Changing a nanobody at its interface with a DUF3303 protein

The target is a DUF3303 domain-containing protein from Actinomycetota, and the sequence used here may be just one domain of it. The site is a helical surface rich in hydrophobic side chains, together with a neighbouring loop and strand.

Target sequence: MLFHITHTHDEHTCPAHNDEVMSKTFAIVVDTLKENVNEVLGAWVDPPGHQFFFVVDADDTAQIFAGLFPVFDVGTAQVKPVGDFAAMMELRKELTS

The binder is a nanobody, which starts as: DVQLVESGGGLVQPGGSLRLSCAASGRDFSDDLMGWFRQAPGKEREFVVAILDKYILKDAVSLEGRFTISRDNAKNTVYLQINSLRPEDTAVYYCASTEEPDFEPGTTEGLFDYWGQGTLVTVSS

Structure prediction before any mutation:
């Protein structure tokens, strides 16, 4: 199942101005996600907005919790199940034919 | 009457290895988030590693590869294997657990409801 993840930090935990925070948390989070979820489809940053974005394939949210653990105490994560748009459009064709 | 009891601490040489045990009692802990923390003299308690089901929760410290967590659900026991011991690993090691990890924003330490008394690991220099 696909999940969209938004991780939000604030100016106190922002890695852009703190190399130690960056190396201990945000620099490793993609690797820990890859170790714990089925696939990491993308990772993006919005530095002015203090946000990181991920799309992952996982069987349950426990995999996502384990993958995001390096950044657990430096921000807040929102985890939302999402659908593949192309797959949804293909299903729509099948149901309306 | 939940109780966590750590054991296996002691004096070890640099480069040595040690296995700590955390015996849990009072109920079944198979579904708990179980974790290890440590507190060196004059420092704040820090997270080492945790296990939830088959998933290993790591941070920069545990990603160095010197710390391995495992559990034996039949014995209601969690283990911490520490390899390549260094003087900076000298600390009191604590076992911790929670039935229902709260995924809300907070500290890693705040996830855990129950704590043991700790076991002292001393690495001689």
């Amino acid at each position: 199942m696909l999940f969209h993840i938004t991780h939000t930090h604030d100016e106190h935990t922002c890695p852009a101005h703190n190399d130690e925070v960056m190396s201990k948390t945000f620099a490793i989070v993609v690797d820990t996600l890859k170790e714990n979820v089925n696939e990491v489809l993308g990772a993006w940053v919005d530095p002015p907005g203090h946000q990181f974005f991920f799309v992952v394939d996982a069987d349950d949210t426990a995999q996502i919790f384990a993958g995001l653990f390096p950044v657990f105490d430096v921000g807040t994560a929102q985890v939302k199940p999402v659908g593949d748009f192309a797959a949804m459009m293909e299903l729509r064709k099948e149901l309306t034919s | 009457d939940v109780q966590l009891v750590e054991s296996g601490g002691g004096l070890v040489q640099p480069g040595g290895s040690l296995r700590l045990s955390c015996a849990a009692s009072g109920r079944d802990f198979s579904d708990d988030l179980m974790g290890w923390f440590r507190q060196a003299p004059g420092k704040e308690r820090e997270f080492v590693v945790a296990i939830l089901d088959k998933y290993i929760l790591k941070d920069a410290v545990s990603l160095e590869g010197r710390f391995t967590i495992s559990r034996d659900n039949a014995k209601n026991t969690v283990y911490l294997q520490i390899n390549s011991l260094r003087p900076e690993d000298t600390a009191v090691y604590y076992c911790a657990s929670t039935e229902e990890p709260d995924f809300e924003p907070g500290t890693t330490e705040g996830l855990f409801d129950y704590w043991g008394q700790g076991t002292l690991v001393t690495v001689s220099s």

Residues are numbered sequentially along each chain, without an antibody numbering scheme. At the outset, the nanobody's CDR2 lies against the target's Ala62, Gln63, Phe65, Ala66 and Phe69, while CDR3 reaches Phe65, Phe69, Phe72 and Thr76. Every structure and outcome here comes from computer prediction, and none from an experiment. We compare each mutant with the parent, meaning the best design so far.

We begin with isoleucine in place of Leu57, a CDR2 residue that rests on the target's Phe65, Ala66 and Phe69. The mutation is predicted to impair binding, and the model cannot place the nanobody reliably. The two side chains are the same size, so shape may be the issue: isoleucine branches next to the backbone and may fit this helical face less well.

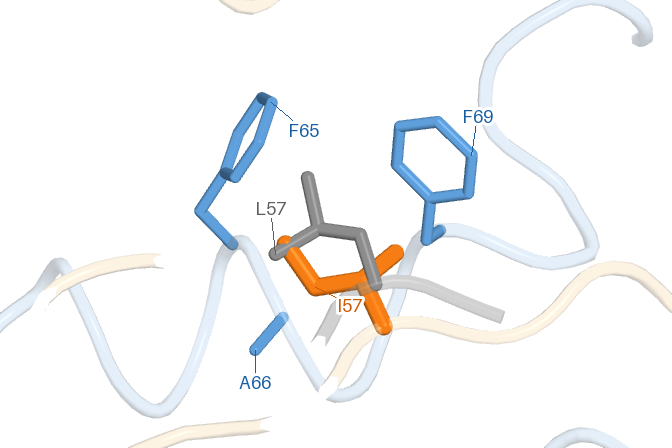
Isoleucine in place of Leu57 near the target's Phe65, Ala66 and Phe69, with the old side chain gray, the new one orange and target residues blue. Throughout, dashed lines are the polar contacts of just the one model drawn; the text counts only contacts that most of the models share.

Next comes asparagine in place of Pro105, which sits in CDR3 against the target's Thr76. Predicted affinity is about the same. The asparagine only grazes target Phe72. Elsewhere, the binder's Thr108 gains hydrogen bonds to Asp73, while its Leu111 loses touch with Phe65. These changes may cancel, and we keep the parent.

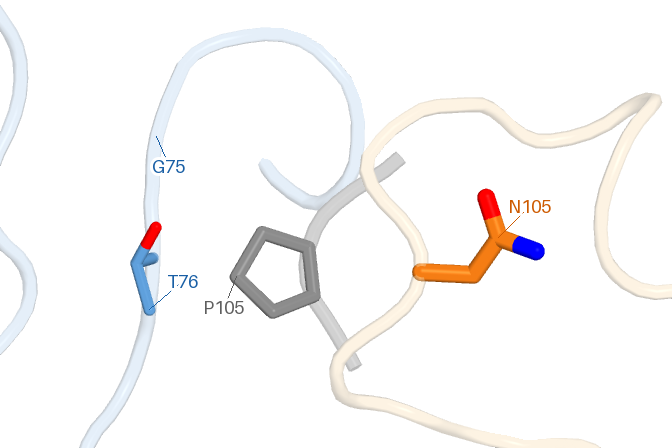
Asparagine in place of Pro105, with the target's Gly75 and Thr76.

Now take leucine in place of Thr107 and methionine in place of Thr108, both in CDR3. Thr107 brushes the target's Phe72 and Asp73, and Thr108 leans on Phe69. This mutant comes out behind in the prediction. With no dependable structure to inspect, we cannot say why, or which mutation is responsible.

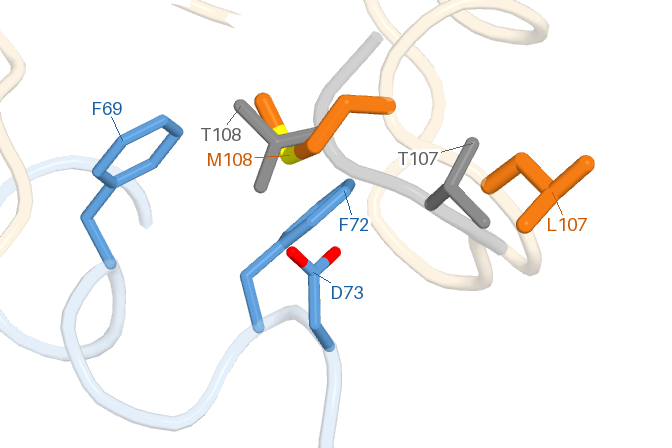
Leucine in place of Thr107 and methionine in place of Thr108, with the target's Phe69, Phe72 and Asp73.

Another mutant has tryptophan in place of both Leu57 and Leu111. The first leucine covers the target's Phe65, Ala66 and Phe69, and the second, in CDR3, meets Phe65 and Phe72. By the model, the mutant is less likely to bind, and its position on the target is uncertain. Two large rings may be more than this patch can accommodate, though either alone could be the trouble.

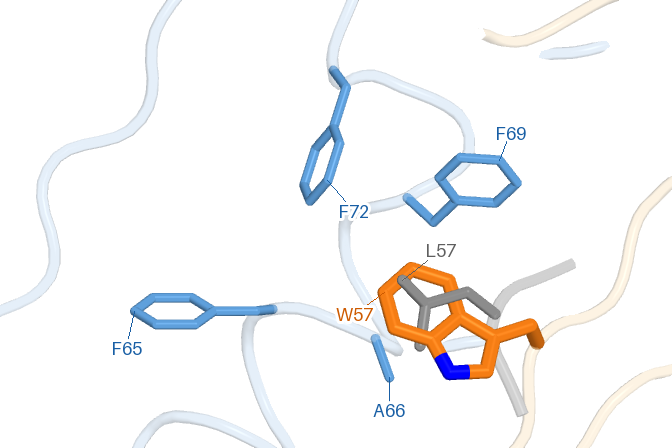
Tryptophan in place of Leu57, with the target's Phe65, Ala66, Phe69 and Phe72.

Consider tyrosine in place of Pro101, a CDR3 residue with no consistent contact with the target. Predicted affinity increases. The tyrosine lies against target Ala62 and Phe65 and hydrogen bonds to Thr61 and the backbone of Ala62. The binder's Phe103 also picks up Leu68 and Ala77. Tyrosine probably suits this spot because it offers a ring for the hydrophobic surface and a hydroxyl for the polar groups beside it. This mutant becomes the parent.

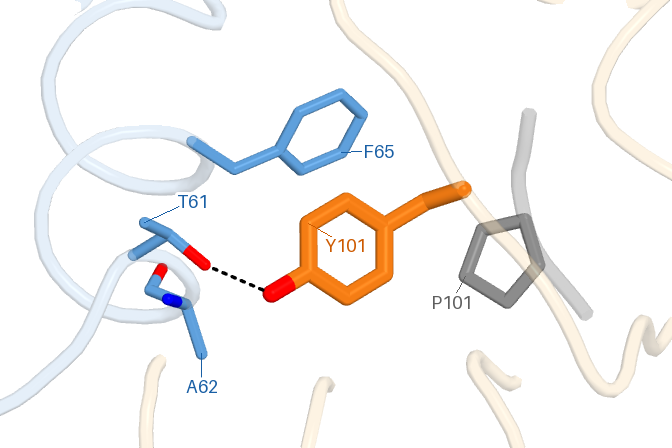
Tyrosine in place of Pro101, with the target's Thr61, Ala62 and Phe65.

In CDR2, we try arginine in place of Asp53 and glutamine in place of Tyr55. The aspartate has no lasting contact, and the tyrosine rests on the target's Ala62 and Gln63. The prediction puts this mutant roughly level with the parent. Arg53 forms a salt bridge with target Asp60, and Gln55 touches Asn36, but the binder's Leu57 slips off Phe65 and its Pro105 off Thr76. Gains and losses may balance, and the pair is not kept.

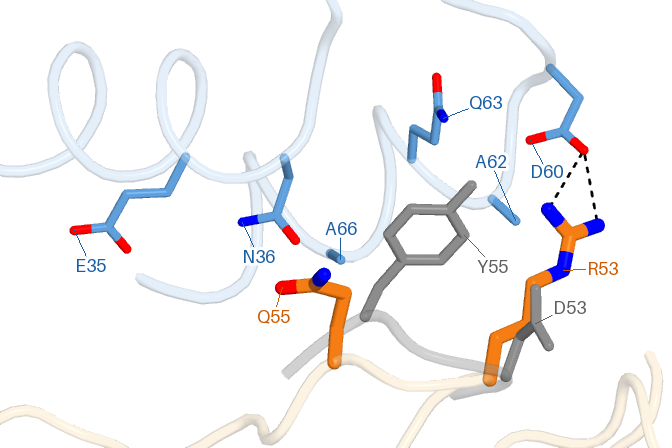
Arginine in place of Asp53 and glutamine in place of Tyr55, with the target's Asn36, Asp60, Ala62 and Gln63 among the residues drawn.

Glutamine in place of Tyr55 comes up again, now with arginine in place of Pro105. In the parent, the tyrosine contacts target Ala62 and Gln63, and the proline contacts Thr76. Predicted affinity is far higher. Arg105 makes a salt bridge with the target's Asp10, lies along Asp73, Val74 and Gly75, and hydrogen bonds to the backbone of Asp73. Its own backbone bonds to Thr76, as proline's nitrogen, lacking a hydrogen, could not. Gln55 settles against Gln63 and Ala66. A long, positive side chain looks well matched to these acidic loops, but the mutations were made together and share the credit. Both carry forward.

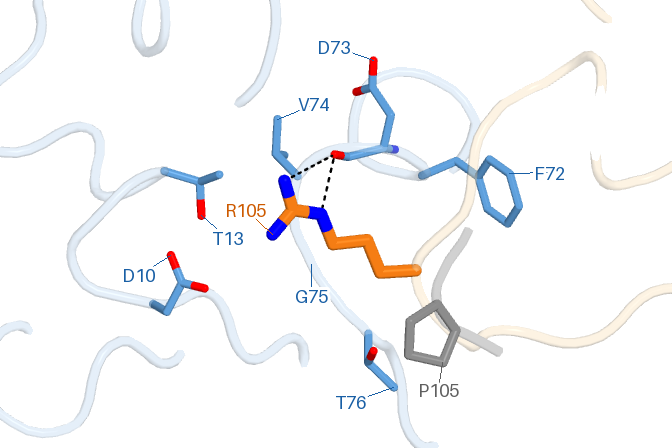
Arginine in place of Pro105, with the target's Asp10, Thr13 and the stretch from Phe72 to Thr76.

In CDR3, we put methionine in place of Phe103 and alanine in place of Leu111. Phe103 nestles among the target's Thr61, Ile64, Phe65, Leu68, Ala77 and Val79, with a backbone-to-backbone hydrogen bond to Ala77. Leu111 touches Phe65 and Phe72. The pair is predicted to impair binding severely, and no reliable complex emerges. A flexible methionine may replace the flat ring poorly, and alanine may be too short to reach, but we cannot separate the two effects.

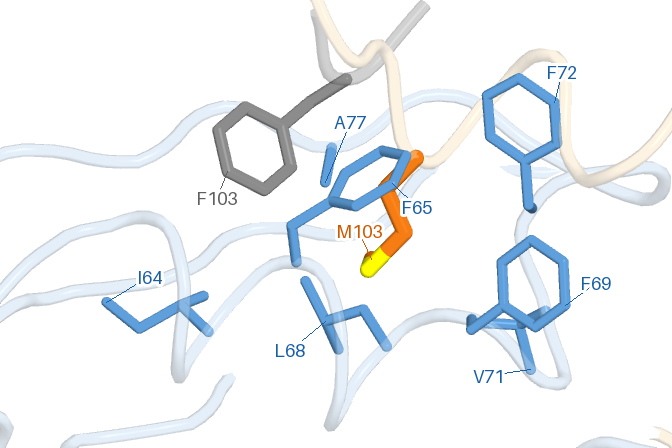
Methionine in place of Phe103, laid onto the parent's pose, with target residues including Ile64, Phe65, Leu68 and Ala77.

What about glycine in place of Tyr101, whose contacts are with the target's Thr61, Ala62 and Phe65? Predicted affinity decreases sharply, and the model finds no convincing placement. Glycine removes both ring and hydroxyl, and its flexibility may loosen CDR3 as well.

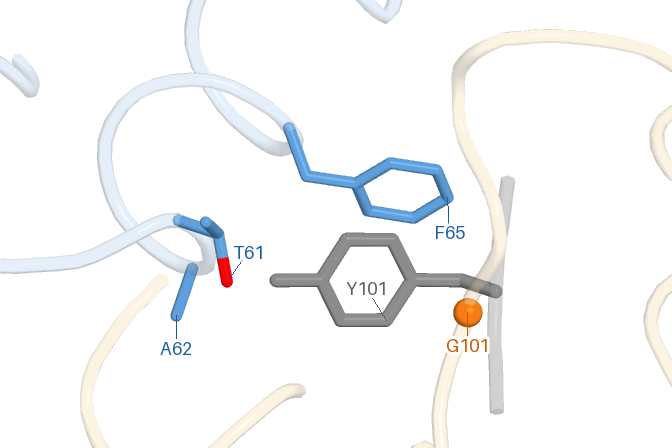
Glycine in place of Tyr101, with the target's Thr61, Ala62 and Phe65.

We return to arginine in place of Asp53, this time with serine in place of Asp102 in CDR3. In this parent, Asp53 sits close to the target's Asp60, which is also negative, and Asp102 only skims Phe65 and Phe72. The mutant comes out ahead in the prediction. Arg53 forms a salt bridge with Asp60 and rests on Ala62, and the binder's Gln55 gains hydrogen bonds to Asn36. Ser102 remains marginal. Turning repulsion into attraction is a plausible explanation, although arginine gave no net gain in its earlier pairing, and removing the charge at 102 may matter too. This is the new parent.

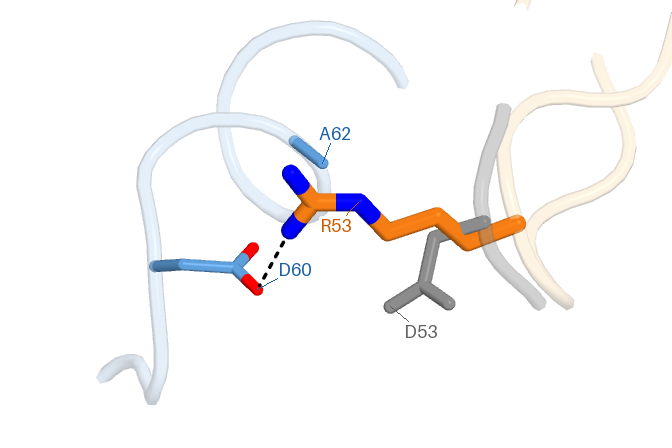
Arginine in place of Asp53, with the target's Asp60 and Ala62.

Now we have isoleucine in place of Phe103 and histidine in place of Gly106. The phenylalanine fills the hollow between the target's helix and strand, and the glycine hydrogen bonds to target Phe72, backbone to backbone. By the model, this mutant is far less likely to bind. Ile103 keeps only Phe65 and Ala77 and loses the backbone bond to Ala77. His106 leans on Phe72 without glycine's hydrogen bond. An underfilled hollow and a distorted loop could both contribute.

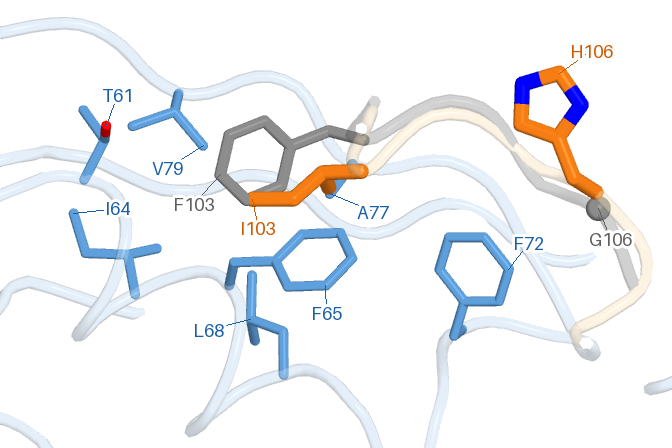
Isoleucine in place of Phe103 and histidine in place of Gly106, with target residues including Phe65, Leu68, Phe72, Ala77 and Val79.

Take leucine in place of Tyr101 and tyrosine in place of Arg105. Tyr101 packs and hydrogen bonds around the target's Thr61 and Ala62, while Arg105 runs along the loop at Asp73 and pairs with Asp10. Predicted affinity is lower. Leu101 still meets Ala62 and Phe65, and Tyr105 still lies along the loop with its backbone bonded to Thr76. But the salt bridge and the other hydrogen bonds at both positions are gone, which suggests that packing alone does not make up for them.

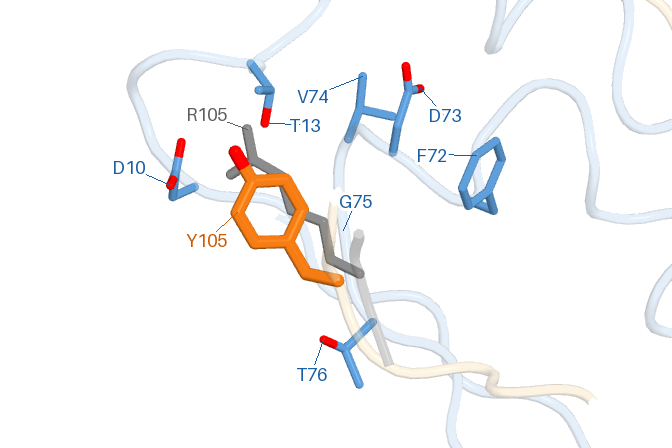
Tyrosine in place of Arg105, with the target's Asp10, Thr13 and Phe72 through Thr76.

Next is valine in place of Leu57, with alanine in place of Leu111. Between them, these leucines cover the target's Phe65, Ala66, Phe69 and Phe72. The mutant falls far behind in the prediction. Val57 keeps the same neighbours, but Ala111 no longer holds any contact, and the binder's Arg105 lets go of Asp73. Lost hydrophobic cover at 111 is a likely factor. Valine may contribute too, since it branches near the backbone as isoleucine does.

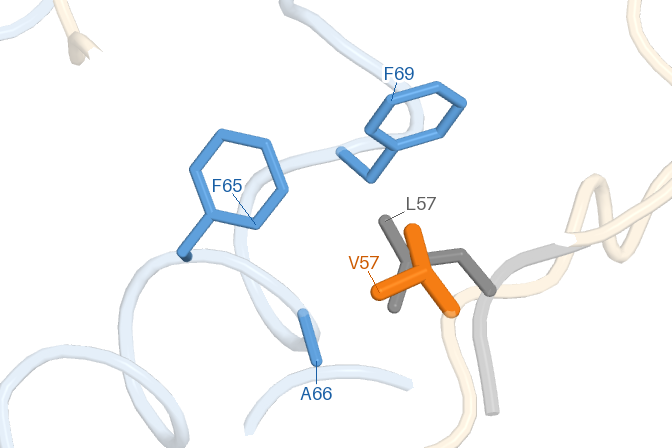
Valine in place of Leu57, with the target's Phe65, Ala66 and Phe69.

Then we try tryptophan in place of Arg105 and asparagine in place of Leu111. The arginine engages the target's Asp10 and Asp73 through Thr76, and the leucine meets Phe65 and Phe72. Predicted affinity decreases steeply. Trp105 lies instead on Phe65, Phe69 and Phe72, giving up the salt bridge and hydrogen bonds, and polar Asn111 finds no steady partner. The new aromatic packing apparently cannot repay the combined losses.

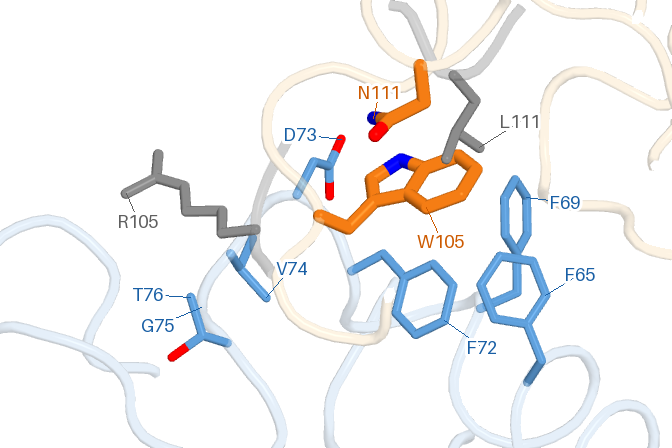
Tryptophan in place of Arg105 and asparagine in place of Leu111, with the target's Phe65, Phe69 and Phe72 through Thr76.

Another pairing is proline in place of Tyr101 and isoleucine in place of Thr108. The tyrosine contacts the target's Thr61, Ala62 and Phe65, and the threonine contacts Phe69. Together they are predicted to impair binding. Pro101 touches only Phe65 and makes none of tyrosine's hydrogen bonds, while Ile108 still rests on Phe69.

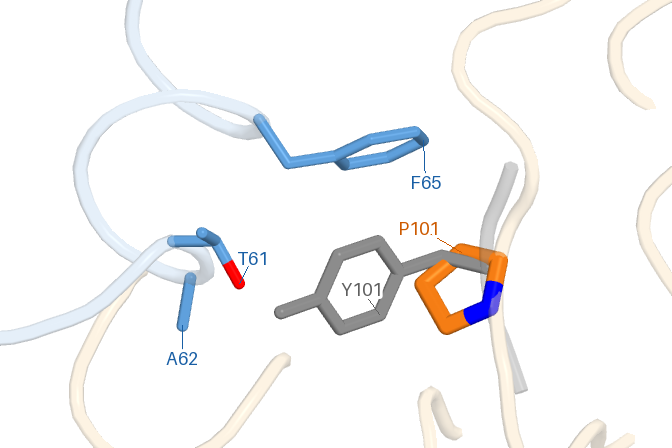
Proline in place of Tyr101, with the target's Thr61, Ala62 and Phe65.

We also test isoleucine in place of Thr108 by itself, where the threonine lies against target Phe69. Predicted affinity is essentially unchanged, so the parent stays. Isoleucine keeps that contact, though the binder's Gly106 loses its backbone bond to Phe72. Threonine's hydroxyl seems dispensable, and the previous mutant's decline can reasonably be traced to losing Tyr101.

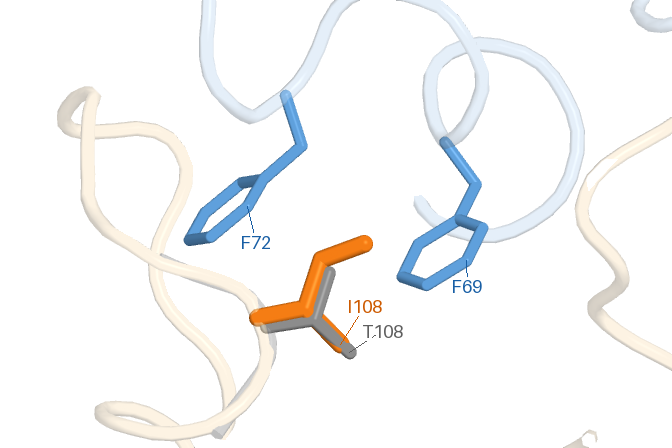
Isoleucine in place of Thr108, with the target's Phe69 and Phe72.

Now consider proline in place of Ser102 and serine in place of Thr108. Ser102 grazes the target's Phe65 and Phe72, and Thr108 rests on Phe69. By the model, this mutant is about as likely to bind as the parent, and it is not kept. Pro102 stays marginal, and Ser108 only brushes Phe69 and Phe72, suggesting that neither side chain bears much of the load.

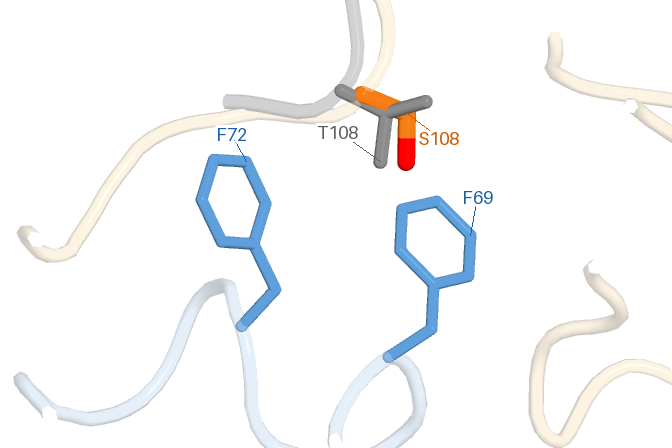
Serine in place of Thr108, with the target's Phe69 and Phe72.

The best design overall therefore has arginine in place of Asp53, glutamine in place of Tyr55, tyrosine in place of Pro101, serine in place of Asp102 and arginine in place of Pro105. Its predicted affinity is far higher than that of the starting nanobody, and the model is confident about its interface.

Its sequence is: DVQLVESGGGLVQPGGSLRLSCAASGRDFSDDLMGWFRQAPGKEREFVVAILRKQILKDAVSLEGRFTISRDNAKNTVYLQINSLRPEDTAVYYCASTEEYSFERGTTEGLFDYWGQGTLVTVSS

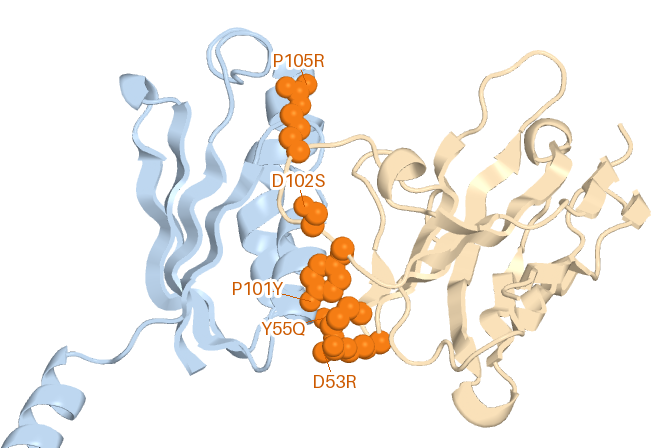
The final complex, with the target pale blue, the nanobody pale orange and the side chains that differ from the start as orange spheres.

So what does this target want from a binder? The predictions favor close hydrophobic packing around the target's Phe65, Phe69 and Phe72, with leucines at binder positions 57 and 111 and a phenylalanine at 103 reaching toward target Leu68 and Val79. Around that core they favor polar partners: tyrosine at 101 for the target's Thr61 and Ala62, arginine at 105 for Asp10 and the loop at Asp73, and arginine at 53 for Asp60. Glutamine at 55 and glycine at 106 add hydrogen bonds, while positions 102 and 108 tolerate some variety. Most of these preferences come from paired mutations, with the clearest single-position evidence at 57 and 101. The predictions argue against resizing or reshaping the core side chains, leaving a negative charge facing the target's Asp60, and trading the hydrogen bonds and salt bridge of binder positions 101 and 105 for packing alone.